Student: Which surface of the target, a phage gp6-like head-tail connector protein, does this nanobody cover? Here are the sequences.

Target: MATTADQVLSDIKSYLHITWQDENTDKNLTGFINRGMARLQKTAGASLDFTVEDLPRELLFDYVRYANSQALEMFEKNFESELVSLHIEYQANSVDNSGGETTP

Starting nanobody: EVQLVESGGGVVQPGGSLRLSCAASGFTISDYIMYWYRQAAGIERELIAAIATDGTTHYVDSVKGRFTISRDNSENTMYLQMNSLRAEDTGLYYCARNRGPTLLFFASRALIWGQGTLVTVSS

In silico complex, binder last:
Amino acid sequence: MATTADQVLSDIKSYLHITWQDENTDKNLTGFINRGMARLQKTAGASLDFTVEDLPRELLFDYVRYANSQALEMFEKNFESELVSLHIEYQANSVDNSGGETTP
Amino acid sequence: EVQLVESGGGVVQPGGSLRLSCAASGFTISDYIMYWYRQAAGIERELIAAIATDGTTHYVDSVKGRFTISRDNSENTMYLQMNSLRAEDTGLYYCARNRGPTLLFFASRALIWGQGTLVTVSS
């Protein structure tokens, strides 16, 4: 199932301590969310569920935090190990059918 | 010229051990995350182990505790020590590096590959 930005926007605003309602802020964050989801799914090699409290969601939230602070170039470096772990975990689930996968 | 050359593959019985080597040239291996992949017949290559630039190691569950990734920066060489080998470990083993240091992508075209070394585990 494909996560949409609407499903996570409110939680991301809480994570970033954004309490104002502002259309431009929502538009900018939605753009960061969409870019982050696309980026992380390329790392995993498949679709991810960003609504579950697990590594994909944690990485998405931090991707958006770094993008919003205009520090995105540091995200890849600072989360190097987590990105490797994301790929390993999802790759194993995708190619290993013996474990049973409920969502890709 | 960036090159990766694997060696150390062979035929072993279940429970046996092998040590694979990945000799790197044209770059310093400690500057990049280095990977071991394997490919069993009829399936796509899968990442099985990685060593990050800071030396942190990562493994898939199926090899954790049996395989150890390491590197020797003075020889510019990465290793995979494989113990307690099983029939399902049979496959072509590749070392790989990301093409650039900025973004981590794992699609085949985003990596630089060696030619592979064959490991066969059979009784």

Tutor: It covers a helical surface comprising target R39, K42 and T43 and the stretch from E76 to Q91. Numbering runs sequentially along each chain, with no antibody scheme. All structures and outcomes here are computed predictions, untested by experiment.

Student: How does H58Y, in the binder's CDR2, alter the interaction?

Tutor: The predicted interaction is diminished. H58 hydrogen-bonds to target S81 and rests against S81 and V84. With tyrosine, the binder cannot be placed reliably, perhaps because the larger ring doesn't fit. The starting design remains the current lead.

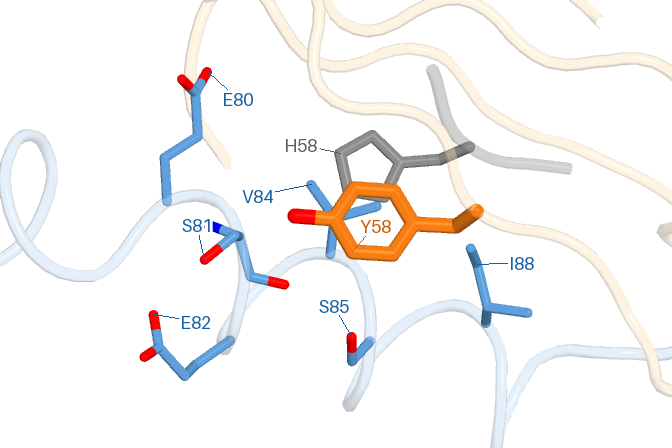
H58Y, with the old side chain in gray, the new one in orange, and target residues including S81, V84 and S85 in blue. Each close-up shows one of several predicted models, with close polar atoms joined by dashes; the description keeps to bonds found in a majority of the models.

Student: Does I33V, in CDR1, compromise binding?

Tutor: No, it's a predicted improvement, and this mutant becomes the current lead. I33 touches target E80 and V84, while valine keeps only E80. Binder V60 also loses target I88, and binder F106 loses V84, so the contacts don't explain the gain.

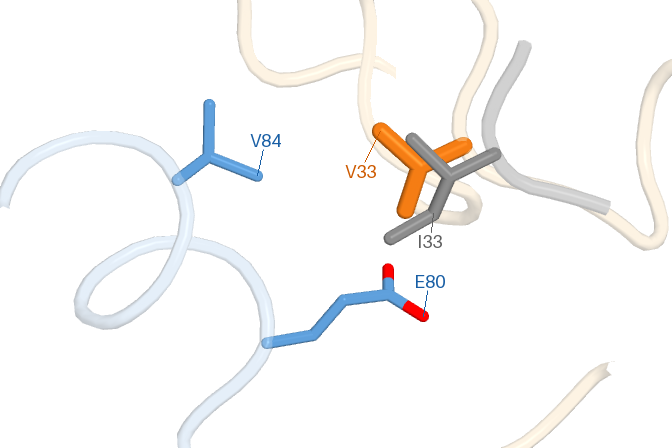
I33V beside target E80 and V84.

Student: Frankly, is T56Y in CDR2 bad news?

Tutor: Yes, predicted binding suffers. T56 only grazes target S81, and the mutant has no dependable binding arrangement. There may be too little room for a ring.

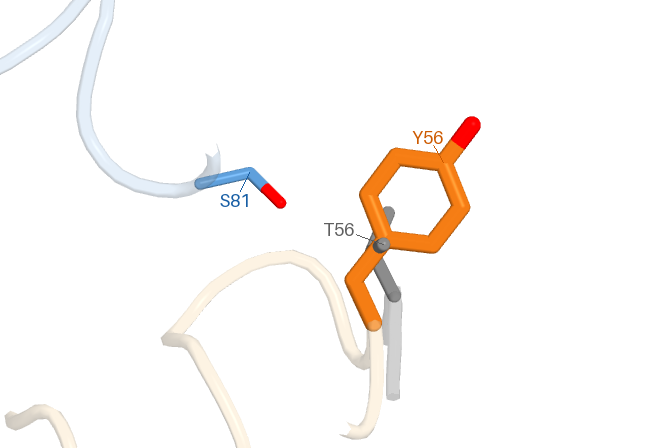
T56Y beside target S81.

Student: What do L104P and F106Y, together in CDR3, do to the interaction?

Tutor: It is greatly diminished in the prediction, with no trustworthy placement. In the current lead, L104 lies against target E80 and L83 and its backbone hydrogen-bonds to T43, while binder F106 contacts target T43 and H87. This mutant alone can't apportion the blame.

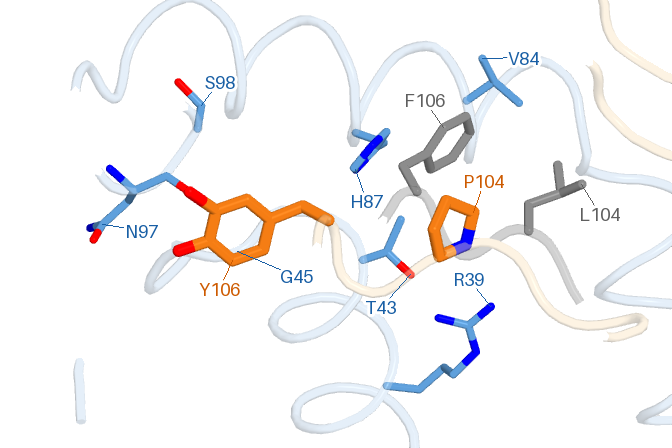
L104P and F106Y, with target residues including R39, T43, V84 and H87.

Student: Does L104P alone compromise binding?

Tutor: Yes, modelled binding is weaker. Proline keeps no lasting contact, giving up the bond to target T43 and the packing against E80 and L83. It lacks a backbone NH and restricts the loop, either of which could matter. The drop is smaller than the pair's, suggesting F106Y adds harm there.

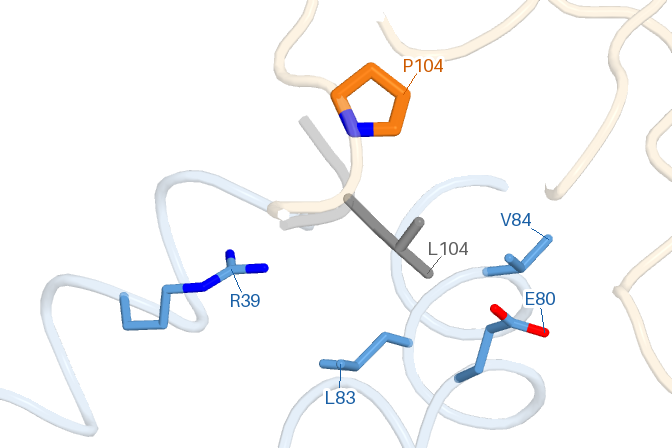
L104P with target R39, E80, L83 and V84.

Student: Is T53Y, in CDR2, bad news?

Tutor: Yes, predicted binding suffers badly. T53 nestles against target E80, hydrogen-bonding to it through both side chain and backbone. Tyrosine leaves the placement uncertain; its hydroxyl probably reaches too far to serve the same carboxylate.

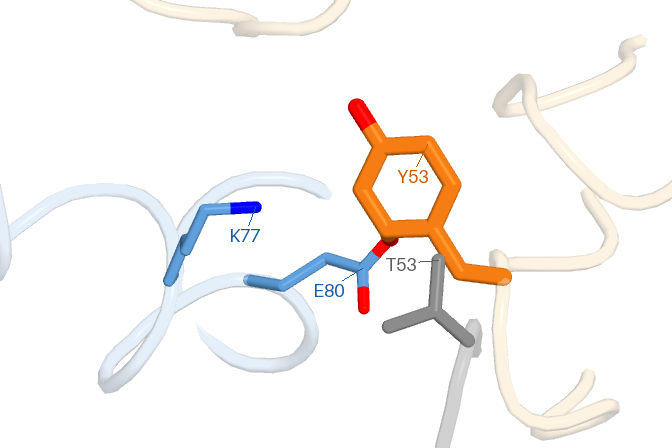
T53Y with target K77 and E80.

Student: How do A50F in CDR2 and F105Q in CDR3 alter the interaction?

Tutor: Together they diminish it sharply in the prediction. Binder A50 just brushes target V84, and binder F105 lies along target R39 and K42. The mutant settles into no convincing arrangement, which could reflect crowding, lost packing or both.

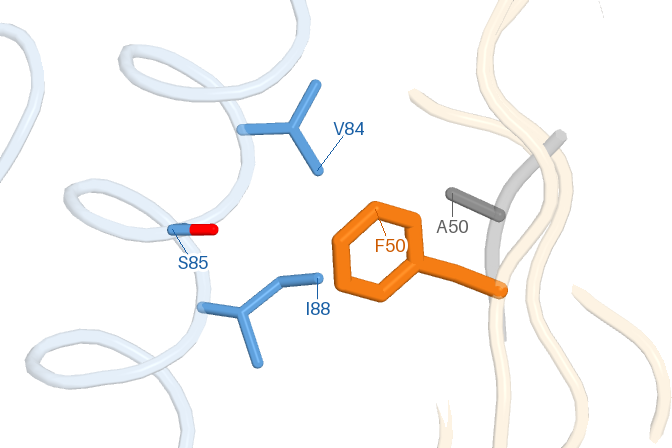
A50F with target V84, S85 and I88.

Student: Does F105V compromise binding relative to the current lead?

Tutor: No, it's predicted to roughly match it. Valine keeps target K42 and loses R39, which binder L103 picks up, possibly compensating. The ring seems dispensable, but the mutation isn't carried forward.

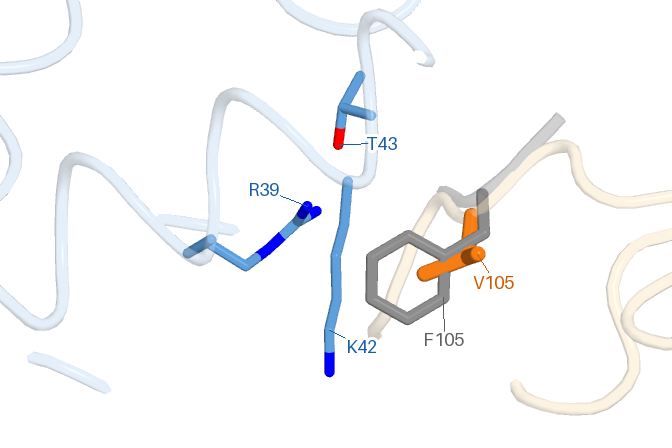
F105V with target R39, K42 and T43.

Student: Honestly, is A50Y bad news?

Tutor: Yes, expected binding falls steeply. Alanine sits at the edge of contact with target V84, and tyrosine yields no reliable complex. Both mutants with a ring here fare very poorly, which suggests a tight space.

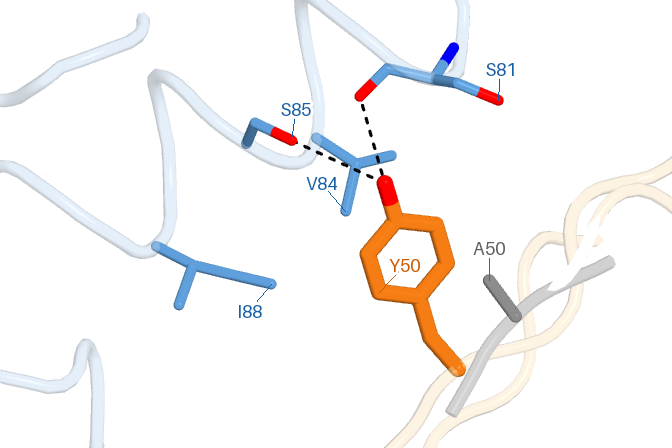
A50Y with target S81, V84, S85 and I88.

Student: What does R109Y, in CDR3, do to the interaction?

Tutor: The modelled interaction is diminished. Neither residue holds a consistent contact, but the binder shifts. Its T102 and L103 gain hydrogen bonds to target E76, and L103 reaches target L83. Meanwhile binder L104 loses target T43 and E80, and binder F105 loses target K42. The effect appears indirect, perhaps through loop shape.

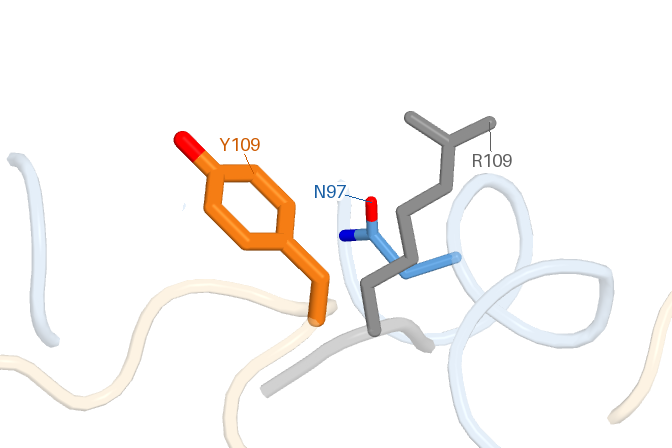
R109Y with target N97, the old binder laid onto the new pose.

Student: Do V33R in CDR1 and T102Y in CDR3 compromise binding?

Tutor: Yes, severely, the predictions say. V33 leans on target E80, and binder T102 skims target E76. Arginine might seem a natural partner for glutamate, yet the mutant has no credible placement. Either larger side chain could be responsible.

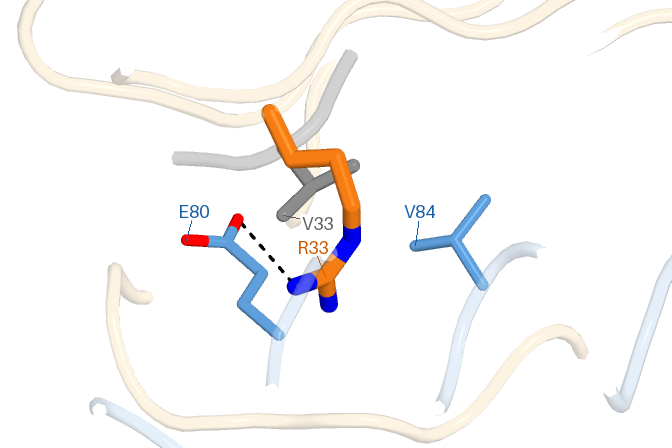
V33R with target E80 and V84.

Student: Is T53A bad news for binding?

Tutor: Yes, predicted binding suffers greatly, and the binder's position becomes uncertain. Alanine removes the hydroxyl that bonds to target E80. Since shrinking this residue hurts, as enlarging it does, that well-placed bond probably matters.

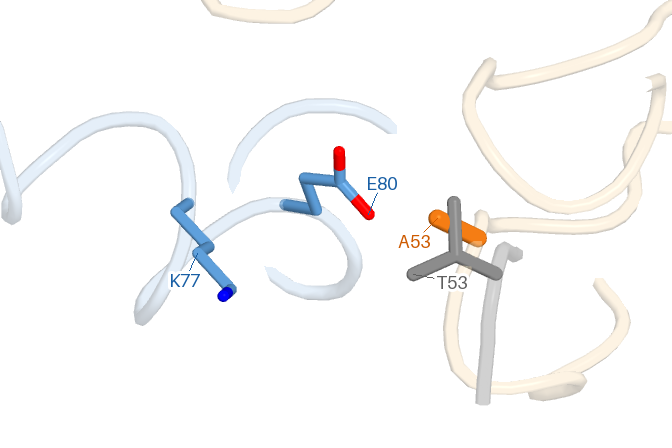
T53A with target K77 and E80.

Student: How does A52V, in CDR2, alter the interaction?

Tutor: The predicted interaction is greatly enhanced, making this the current lead. Alanine scarcely reaches target E80 and S81, whereas valine sits against E80. Binder T53 gains a hydrogen bond to target K77, and binder L103 and F106 gain target R39 and V84 respectively, though binder H58 loses target I88. Valine plausibly fills a gap and seats the loops better.

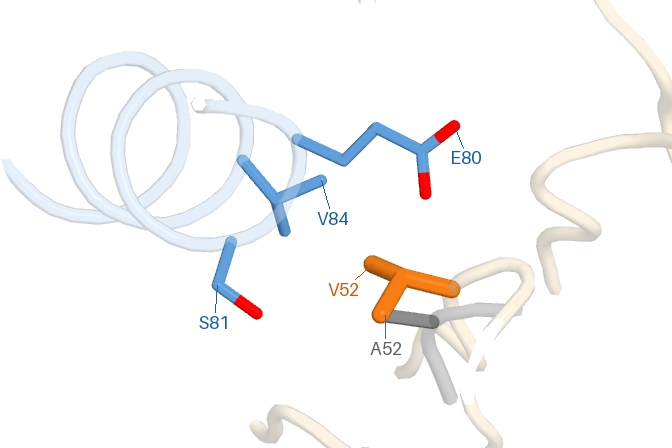
A52V with target E80, S81 and V84.

Student: Does T53N compromise binding?

Tutor: Yes, computed binding weakens. Asparagine retains the backbone bond and packing with target E80, but loses threonine's side-chain bonds to K77 and E80. Polarity alone seems insufficient without the matching geometry.

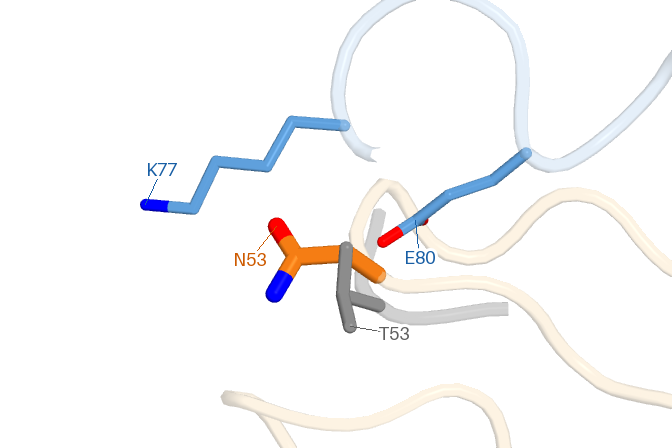
T53N with target K77 and E80.

Student: Plainly put, is V33L bad news?

Tutor: Yes, modelled binding suffers. Leucine still touches target E80, but binder T53, L104 and F105 lose their contacts with target K77, E80 and R39 respectively. Isoleucine also trails valine, so extra bulk here may disturb the surrounding fit.

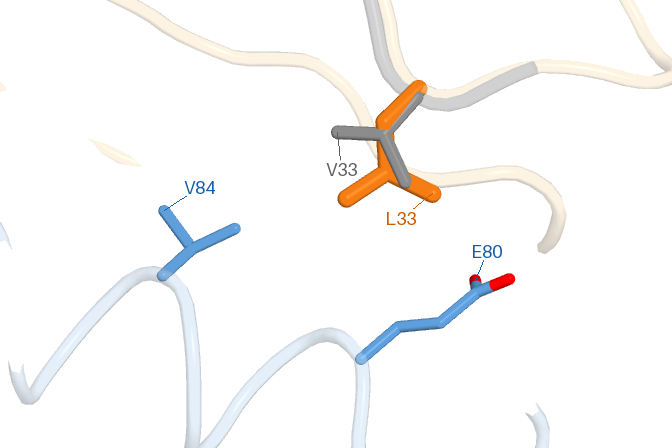
V33L with target E80 and V84.

Student: What does L103A, in CDR3, do to the interaction?

Tutor: It leaves the predicted interaction about the same, so the current lead stands. Leucine rests on target R39 and E76, which alanine hardly reaches. A new backbone hydrogen bond from binder L104 to R39 may offset the loss.

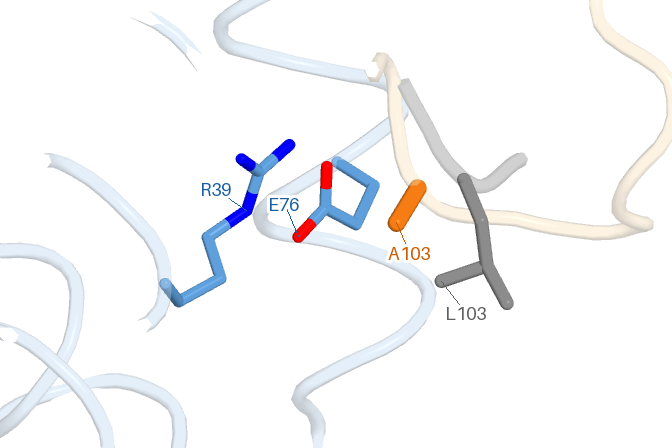
L103A with target R39 and E76.

Student: Do H58N in CDR2 and A110D in CDR3 compromise binding?

Tutor: No, they're a predicted improvement, and both enter the current lead. N58 keeps histidine's bond to target S81 and contact with V84, and adds bonds to S85 and the S81 backbone. A compact amide plausibly suits these serines. Binder A110 has no stable contact, while D110 just approaches the oppositely charged target K42. Binder A50, V52 and T102 now press on target V84, S81 and E76 respectively, while binder L103 releases target R39. Neither mutation appears alone, so the credit stays with the pair.

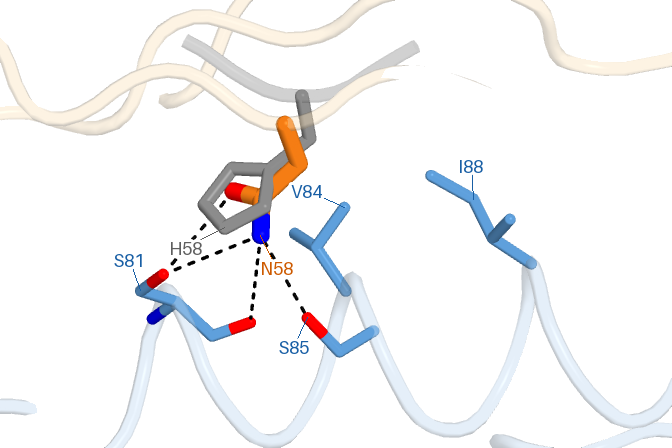
H58N with target S81, V84, S85 and I88.

Student: Is F106Y on its own bad news?

Tutor: Yes, predicted binding suffers, and it isn't kept. F106 lies against target T43, V84 and H87. Tyrosine instead contacts target K42, with a hydrogen bond between their backbones, and the binder shifts. Its L103 leaves target E76 and takes over T43 and E80 from binder L104, while binder T102 meets target R39. The added hydroxyl may be hard to accommodate where phenylalanine sits.

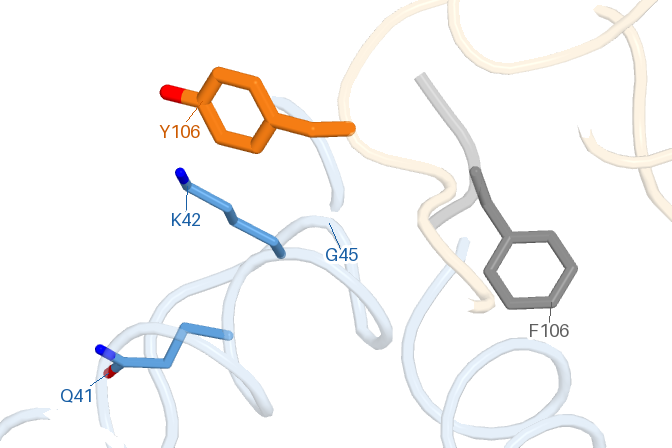
F106Y with target Q41, K42 and G45, the old binder laid onto the new pose.

Student: Which design ranks highest overall?

Tutor: The one carrying I33V, A52V, H58N and A110D. It is predicted to bind far better than the start, with a confidently modelled interface.

Its sequence: EVQLVESGGGVVQPGGSLRLSCAASGFTISDYVMYWYRQAAGIERELIAAIVTDGTTNYVDSVKGRFTISRDNSENTMYLQMNSLRAEDTGLYYCARNRGPTLLFFASRDLIWGQGTLVTVSS

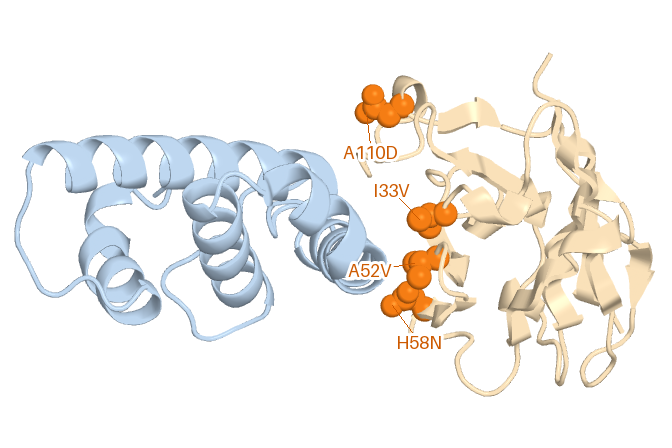
The whole final complex, with the target pale blue, the binder pale orange, and side chains that differ from the start as orange spheres.

Student: So what does this target want from a binder?

Tutor: The predictions favor a close fit around target E80, supplied by valines at binder positions 33 and 52 and a hydrogen-bonding threonine at 53. They favor a compact polar residue at 58 facing target S81 and S85, though asparagine's benefit is seen only alongside D110.

In CDR3, they favor keeping L104, with its backbone bond to target T43, and F106 against target T43, V84 and H87. Binder positions 103 and 105 each tolerate a smaller nonpolar residue. Framework L47 and V60 cover target I88, with L47 also reaching H87 and Q91, but no mutant probes them.

The predictions argue against tyrosine at binder positions 50, 53, 56, 58, 106 and 109, proline at 104, anything larger than valine at 33, and giving up the threonine hydroxyl at 53.